Interviewer: The target is a PIN domain-containing protein from Gammaproteobacteria, possibly just one domain of it: MIHFDTNALIALPHWARAGHPLVKRVVQGEAAAVCAAVWYEYLLGPLADGESELAHAFLSGRVEPMLEEDAVLGAELFNAAGRRRTLRTDALIAAAAIRAGADFVTLNVTDFQPFVVHGLRLVPASLA

The starting binder is a nanobody, numbered sequentially along its chain: EVQLVESGGGLVQAGGSLRLSCVASGIDDLPVFMAWYRQPPGNERDWVATIFGDYTDYADSVKGRFTVSRDNAKNTLYLQMNSLEPEDTATYYCWDSLSNIWGQGTLVTVSS

Co-folded model of the target and the binder:
Amino acid sequence: MIHFDTNALIALPHWARAGHPLVKRVVQGEAAAVCAAVWYEYLLGPLADGESELAHAFLSGRVEPMLEEDAVLGAELFNAAGRRRTLRTDALIAAAAIRAGADFVTLNVTDFQPFVVHGLRLVPASLA
Amino acid sequence: EVQLVESGGGLVQAGGSLRLSCVASGIDDLPVFMAWYRQPPGNERDWVATIFGDYTDYADSVKGRFTVSRDNAKNTLYLQMNSLEPEDTATYYCWDSLSNIWGQGTLVTVSS
């Protein structure tokens, strides 16, 4: 299972054209998903025609709901990381990825690094 | 509802060729992410080939021998199978990522 952050999902058309290793994992049958917060952030951006359909198909429609336990863990992650305002949404996204037991893909590794000690499995920078 | 119907299977001698077709109905356009899988007799379903937009990828065992392609005007996905070997004997299935549905399958038997 691979969970994608918003910026990784935005990169998907470029990654697909390049045959990126993470695209290869998914097209060969590994499950890909996002949490609903990521999907919301993705849809807020300017998207070319067909871009959201491509991303949705890549995920096999796996847009996971946010749960009460994500809020609890997300708050714990946020507080443990020093309550930095810029991490409010990232902490929730990390909580959902941890609950899914997923490898987590982001282009902003620095913002998610504080959550690794709490169970977030970041994809190695060499692959992102 | 989206329905997938595979065809083109049959009995073929080793070294021969077949072209499989998967016709999608119940949709206006062929889905952007589709794949071929196969299930050898008594075994699990194995990934064969994927088309995702303009990107294609193949299992190592079929690379160079099989080609996945699409004809959007006919809502049809193809699998061209060349240099067939007895280990290619399987029921071949078409798959669509969004509906997560499979066709009924088409049997390919490769004799030595």

How does it sit?

Designer: Every structure and binding effect here is a prediction, not a measurement. The nanobody lies across a largely hydrophobic, helical surface. Its F33 in CDR1 and F52 in CDR2 both pack against target V27 and F58. Binder W47, in the framework, and T50 hydrogen-bond to the target's V27 backbone, while CDR3 reaches target H56 and A57.

Interviewer: Binder F33 rests on target V27, A57 and F58, and Y55 in CDR2 on G19, V23 and V27. What about F33D with Y55F?

Designer: The calculation strongly disfavors that mutant and finds no reliable pose. Burying a charge among hydrophobic residues is probably costly, though the edits aren't separated.

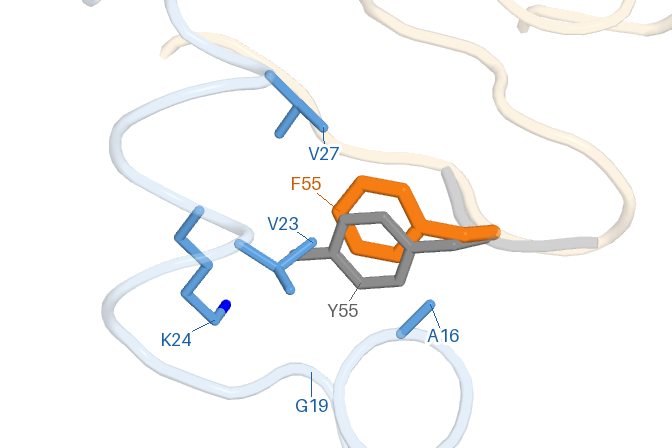
Y55F is laid onto the earlier pose near target G19, V23 and V27, with the old side chain gray, the new orange and target residues blue. The close-ups each come from a single predicted structure, whose polar contacts are dashed; the text counts only contacts that most of the models share.

Interviewer: And F33I alone, on that same patch?

Designer: It is heavily disfavored, with no dependable placement. Isoleucine is hydrophobic too, so the ring's shape and reach seem to matter.

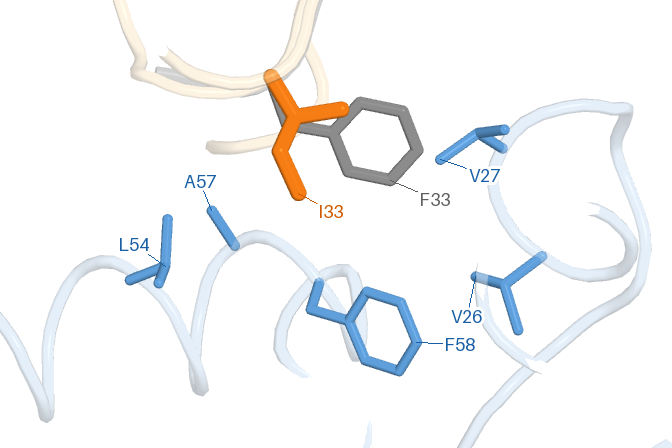
F33I is overlaid on the earlier pose by target V27, A57 and F58.

Interviewer: Suppose F33L comes with Y55E, replacing both rings that flank target V27?

Designer: Again strongly disfavored, and the pose is uncertain. Losing aromatic surface, adding a charge, or both could be responsible.

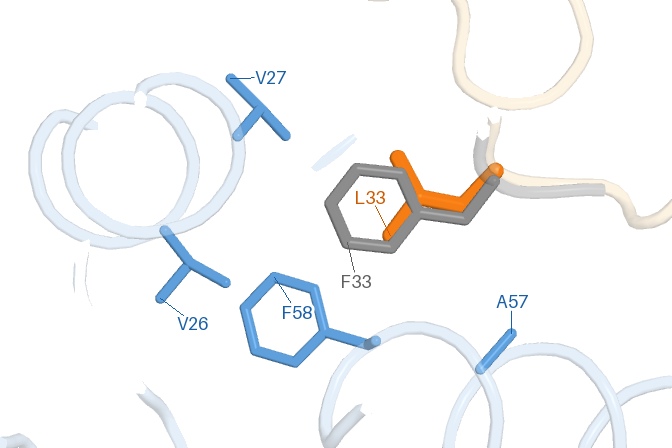
F33L is superimposed on the earlier pose near target V27, A57 and F58.

Interviewer: What of F33Y, adding a hydroxyl to the ring against target F58?

Designer: The calculation disfavors it sharply and cannot place it with confidence. The site may poorly accommodate a longer, polar tip.

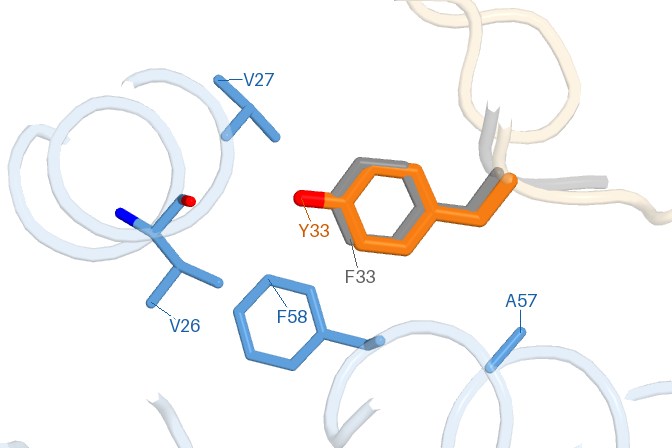
F33Y is shown with target V26, V27, A57 and F58.

Interviewer: Binder F52 touches target L12, A16, V27, L54 and F58, Y55 lies by V23, and L98 in CDR3 meets H56 and A57. How do F52M, Y55V and L98Y fare?

Designer: They are strongly disfavored, without a trustworthy pose. Several packing surfaces change together, so no single edit can be blamed.

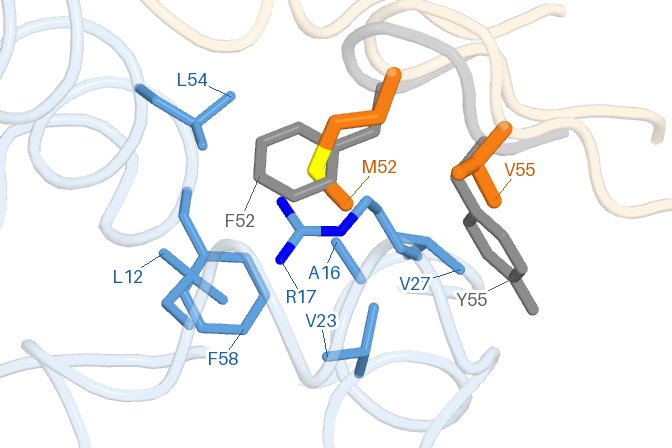
F52M and Y55V are laid onto the earlier pose near target A16, V23, L54 and F58.

Interviewer: And just F52H, in that cluster around target L54 and F58?

Designer: Disfavored by a wide margin, with no convincing pose. Histidine's polar nitrogens probably find few partners in such oily surroundings.

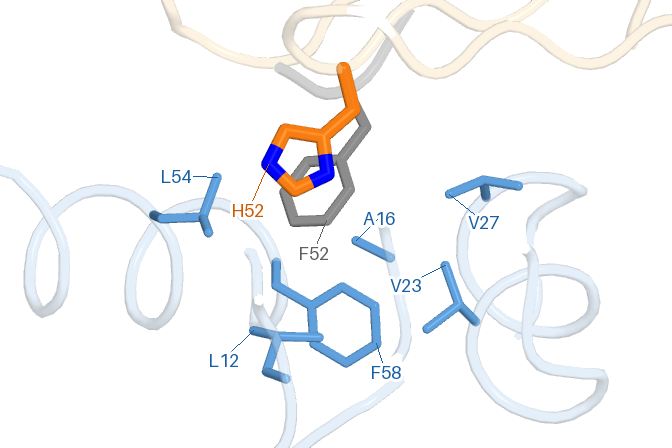
F52H is overlaid on the earlier pose by target L12, L54 and F58.

Interviewer: In CDR3, S97 hydrogen-bonds to the target's A57 backbone, and L98 packs on H56 and A57. What do S97T and L98M do?

Designer: The calculation strongly disfavors the pair. No reliable pose emerges, and the contacts don't explain why such mild edits cost so much.

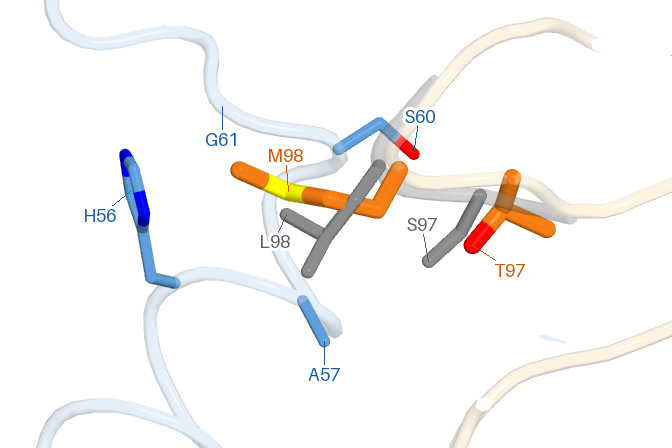
S97T and L98M appear with target H56, A57 and S60.

Interviewer: How about F33I with S97I, where both old residues touch target A57?

Designer: Heavily disfavored, with the placement unresolved. F33I does that on its own, so we learn little about S97I. The start remains the running best.

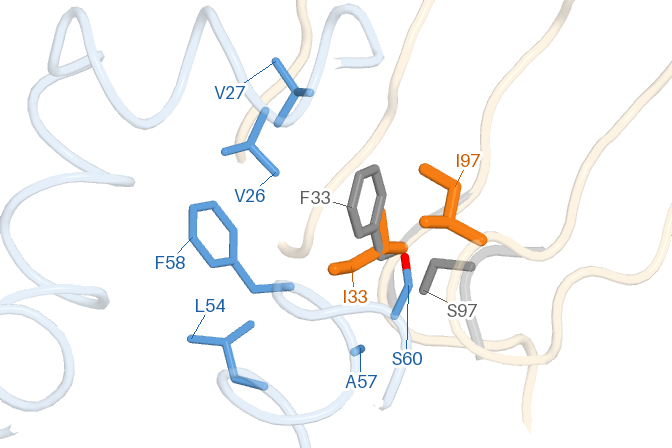
F33I and S97I are superimposed on the earlier pose near target A57, F58 and S60.

Interviewer: Binder D57 in CDR2 hydrogen-bonds to target Q28, and L98 lies against H56 and A57. What happens with D57Y and L98K?

Designer: This mutant is strongly favored by the calculation and becomes the running best. Y57 packs on target V23 and V27 and hydrogen-bonds to the A16 backbone, while K98 makes no lasting contact. Binder Y55 moves from target G19 to A16 and R17, F52 leaves V27, and V32 leaves L54. Covering hydrophobic surface with a ring plausibly drives the gain, although neither edit is isolated.

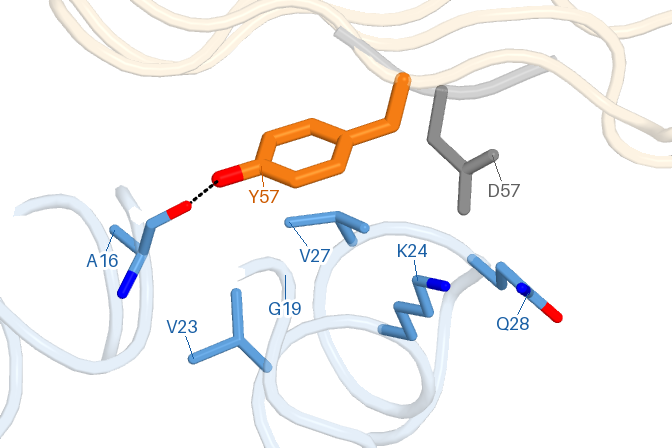
D57Y is shown with target A16, V23, V27 and Q28.

Interviewer: Then Y57K, replacing that ring on target V23 and V27 and its bond to A16?

Designer: The calculation disfavors it strongly and gives no secure pose. A flexible, charged chain presumably cannot match tyrosine's packing and hydrogen bond.

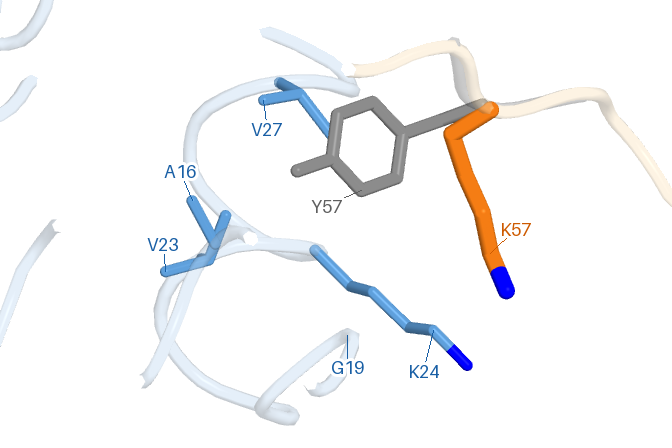
Y57K is laid onto the earlier pose near target A16, V23 and V27.

Interviewer: Y55 now packs on target A16 and R17. In CDR3, S97 grazes A57 and S60, and N100 grazes R62. What about Y55F, S97A and N100Q?

Designer: They are favored, and all three enter the running best. F55 keeps the same partners, suggesting the hydroxyl is dispensable. A97's backbone hydrogen-bonds to target S60, and Q100 brushes S60 and R62. The credit can't be divided.

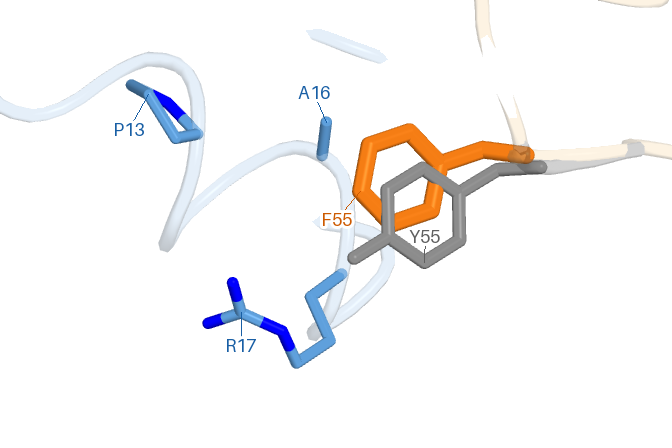
Y55F appears beside target P13, A16 and R17.

Interviewer: And F55K, at that contact with target A16 and R17?

Designer: It is sharply disfavored. K55 finds no steady partner. Binder F52 trades target L12 and A16 for A57, and Y57 loses its bond to A16. The ring may brace this side of the interface, and R17 may repel lysine.

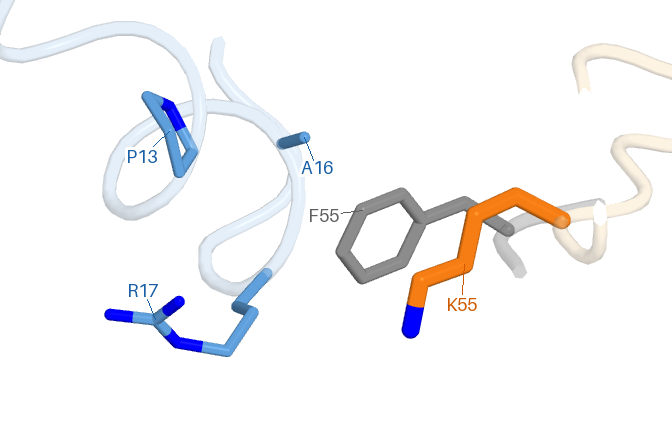
F55K is drawn with target P13, A16 and R17.

Interviewer: F33 now covers target V26, V27, A57 and F58, and F52 covers L12, A16, L54 and F58. How does F33Y with F52L come out?

Designer: Strongly disfavored by the calculation. Y33 hydrogen-bonds to the target's V26 backbone, L52 keeps only L54 and F58, and binder W47 gains packing on V27. The new bond may not repay burying a hydroxyl, which would fit the earlier F33Y result.

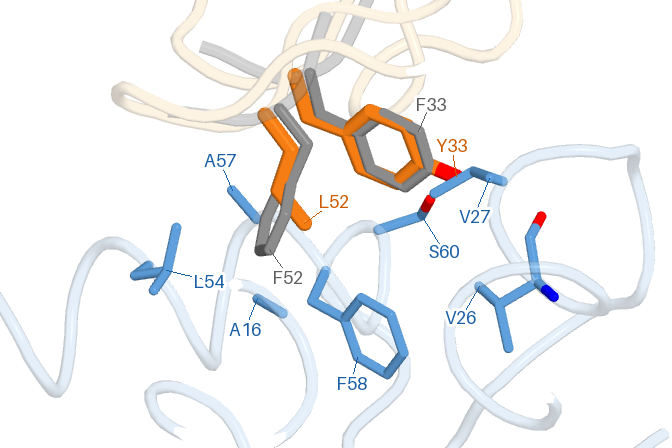
F33Y and F52L are shown with target V26, V27, L54 and F58.

Interviewer: Take F33L, Y57F and Q100H. F33 sits on the target's F58 patch, Y57 bonds to A16, and Q100 skims S60 and R62.

Designer: The calculation heavily disfavors them. L33 hardly reaches target A57 and F58. F57 packs on A16, V23 and V27 but lacks the hydrogen bond. H100 bonds to R62 and binder V32 gains A57, yet binder K63 nears the like-charged target K24. Thinner packing and the lost bond are plausible causes, neither isolated.

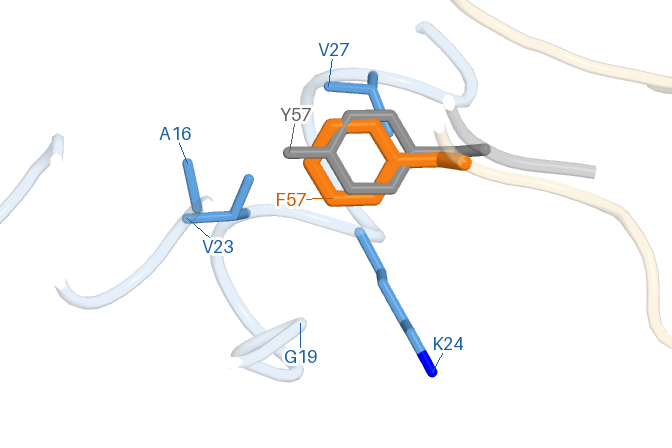
Y57F appears with target A16, V23 and V27.

Interviewer: What about F52L alone, replacing the ring on target L12, A16, L54 and F58?

Designer: That is favored, and joins the running best. L52 holds only L54 and F58, binder V32 picks up target A57, and A97 loses its bond to S60. The contacts don't clearly explain the gain, though a smaller hydrophobic residue may seat better. It also points to F33Y as the liability in their pairing.

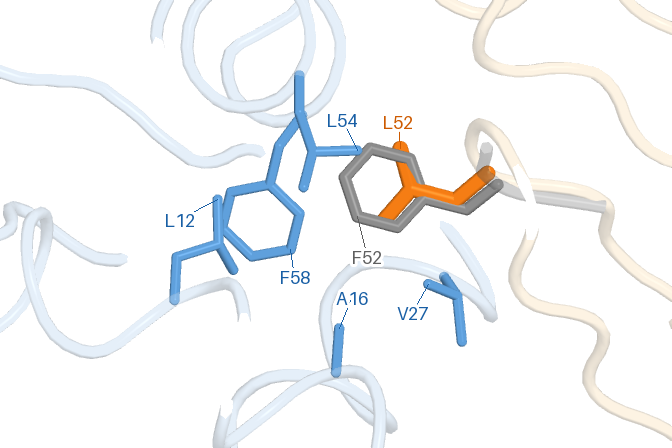
F52L is shown among target L12, A16, L54 and F58.

Interviewer: With F33 on target V26, V27, A57 and F58, and F55 on A16 and R17, what do F33Y and F55W bring?

Designer: A mutant the calculation strongly disfavors and cannot reliably place. Since tyrosine at 33 fares badly even on its own, tryptophan at 55 can't be judged.

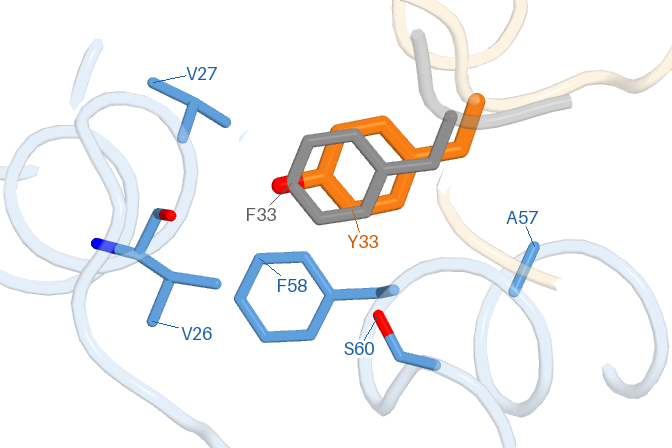
F33Y is drawn beside target V26, V27, A57 and F58.

Interviewer: And L52I with F55K, where L52 touches target L54 and F58, and F55 touches A16 and R17?

Designer: Disfavored by a large margin. I52 shifts to A57 and F58, and K55 to L54. Binder W95 reaches target G29 and A97's backbone bonds to R62, but F33 loses V27 and A57, and Y57 its A16 bond. Since F55K alone also breaks that bond, it is the likelier cause.

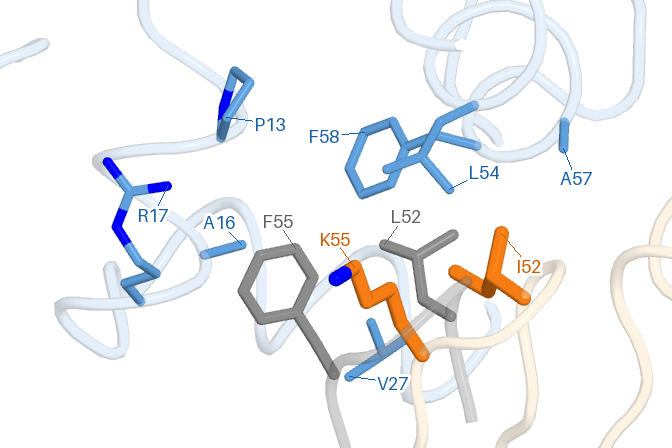
L52I and F55K appear with target A16, R17, L54 and F58.

Interviewer: Binder V32 in CDR1 packs on target A57, and L52 on L54 and F58. What of V32I with L52R?

Designer: The calculation sharply disfavors them, leaving no credible pose. Arginine's charge probably suits that hydrophobic site poorly, though V32I may contribute.

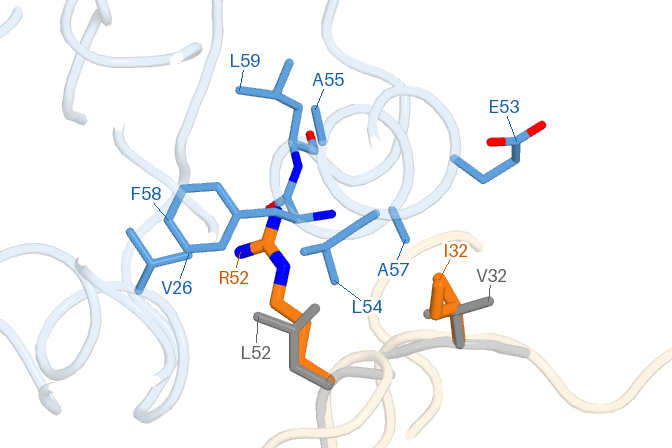
V32I and L52R are overlaid on the earlier pose near target L54, A57 and F58.

Interviewer: In CDR2, T50 packs on target V27 and bonds to its backbone, G53 grazes L54, and Y57 spans A16, V23 and V27. How about T50L, G53L and Y57R?

Designer: They are strongly disfavored, and the placement is unreliable. The edits remove a bonding hydroxyl, a flexible glycine and the tyrosine ring, and any of these could matter.

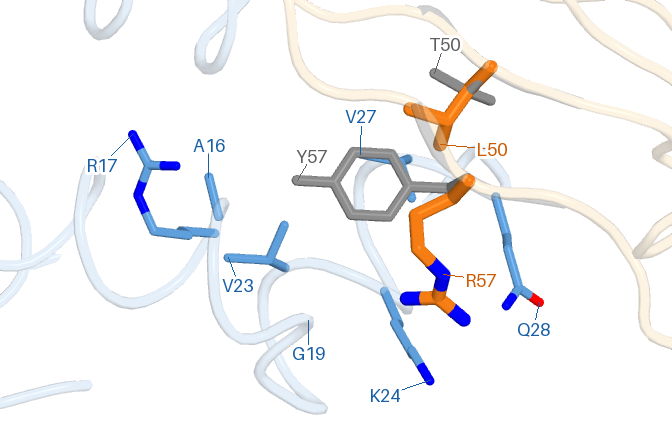
T50L and Y57R are laid onto the earlier pose by target A16, V23 and V27.

Interviewer: Which design is best overall?

Designer: The one carrying F52L, Y55F, D57Y, S97A, L98K and N100Q. The calculation strongly favors it over the start and models its interface confidently: EVQLVESGGGLVQAGGSLRLSCVASGIDDLPVFMAWYRQPPGNERDWVATILGDFTYYADSVKGRFTVSRDNAKNTLYLQMNSLEPEDTATYYCWDAKSQIWGQGTLVTVSS

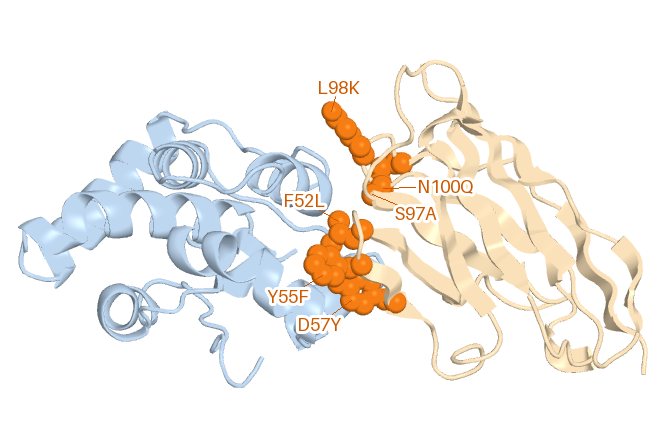
The final complex shows the target in pale blue, the binder in pale orange and side chains that differ from the start as orange spheres.

Interviewer: So what does this target want from a binder?

Designer: The predictions favor hydrophobic packing edged with hydrogen bonds to the target's backbone. They favor phenylalanine at binder 33, on target V26, V27, A57 and F58, with V32 alongside, and leucine at 52, on L54 and F58. Position 55 suits a ring such as phenylalanine against A16 and R17. Position 57 suits tyrosine, which covers V23 and V27 and bonds to A16. Binder W47 and T50 bond to the V27 backbone and Y37 to that of Q28, though none is tested alone. CDR3 contributes little steady contact.

The predictions argue against isoleucine or tyrosine at 33, histidine at 52, and lysine at 55 or 57. Other edits that put a charge at these positions appear only in disfavored combinations, and an extra hydrogen bond is no guarantee of better predicted binding.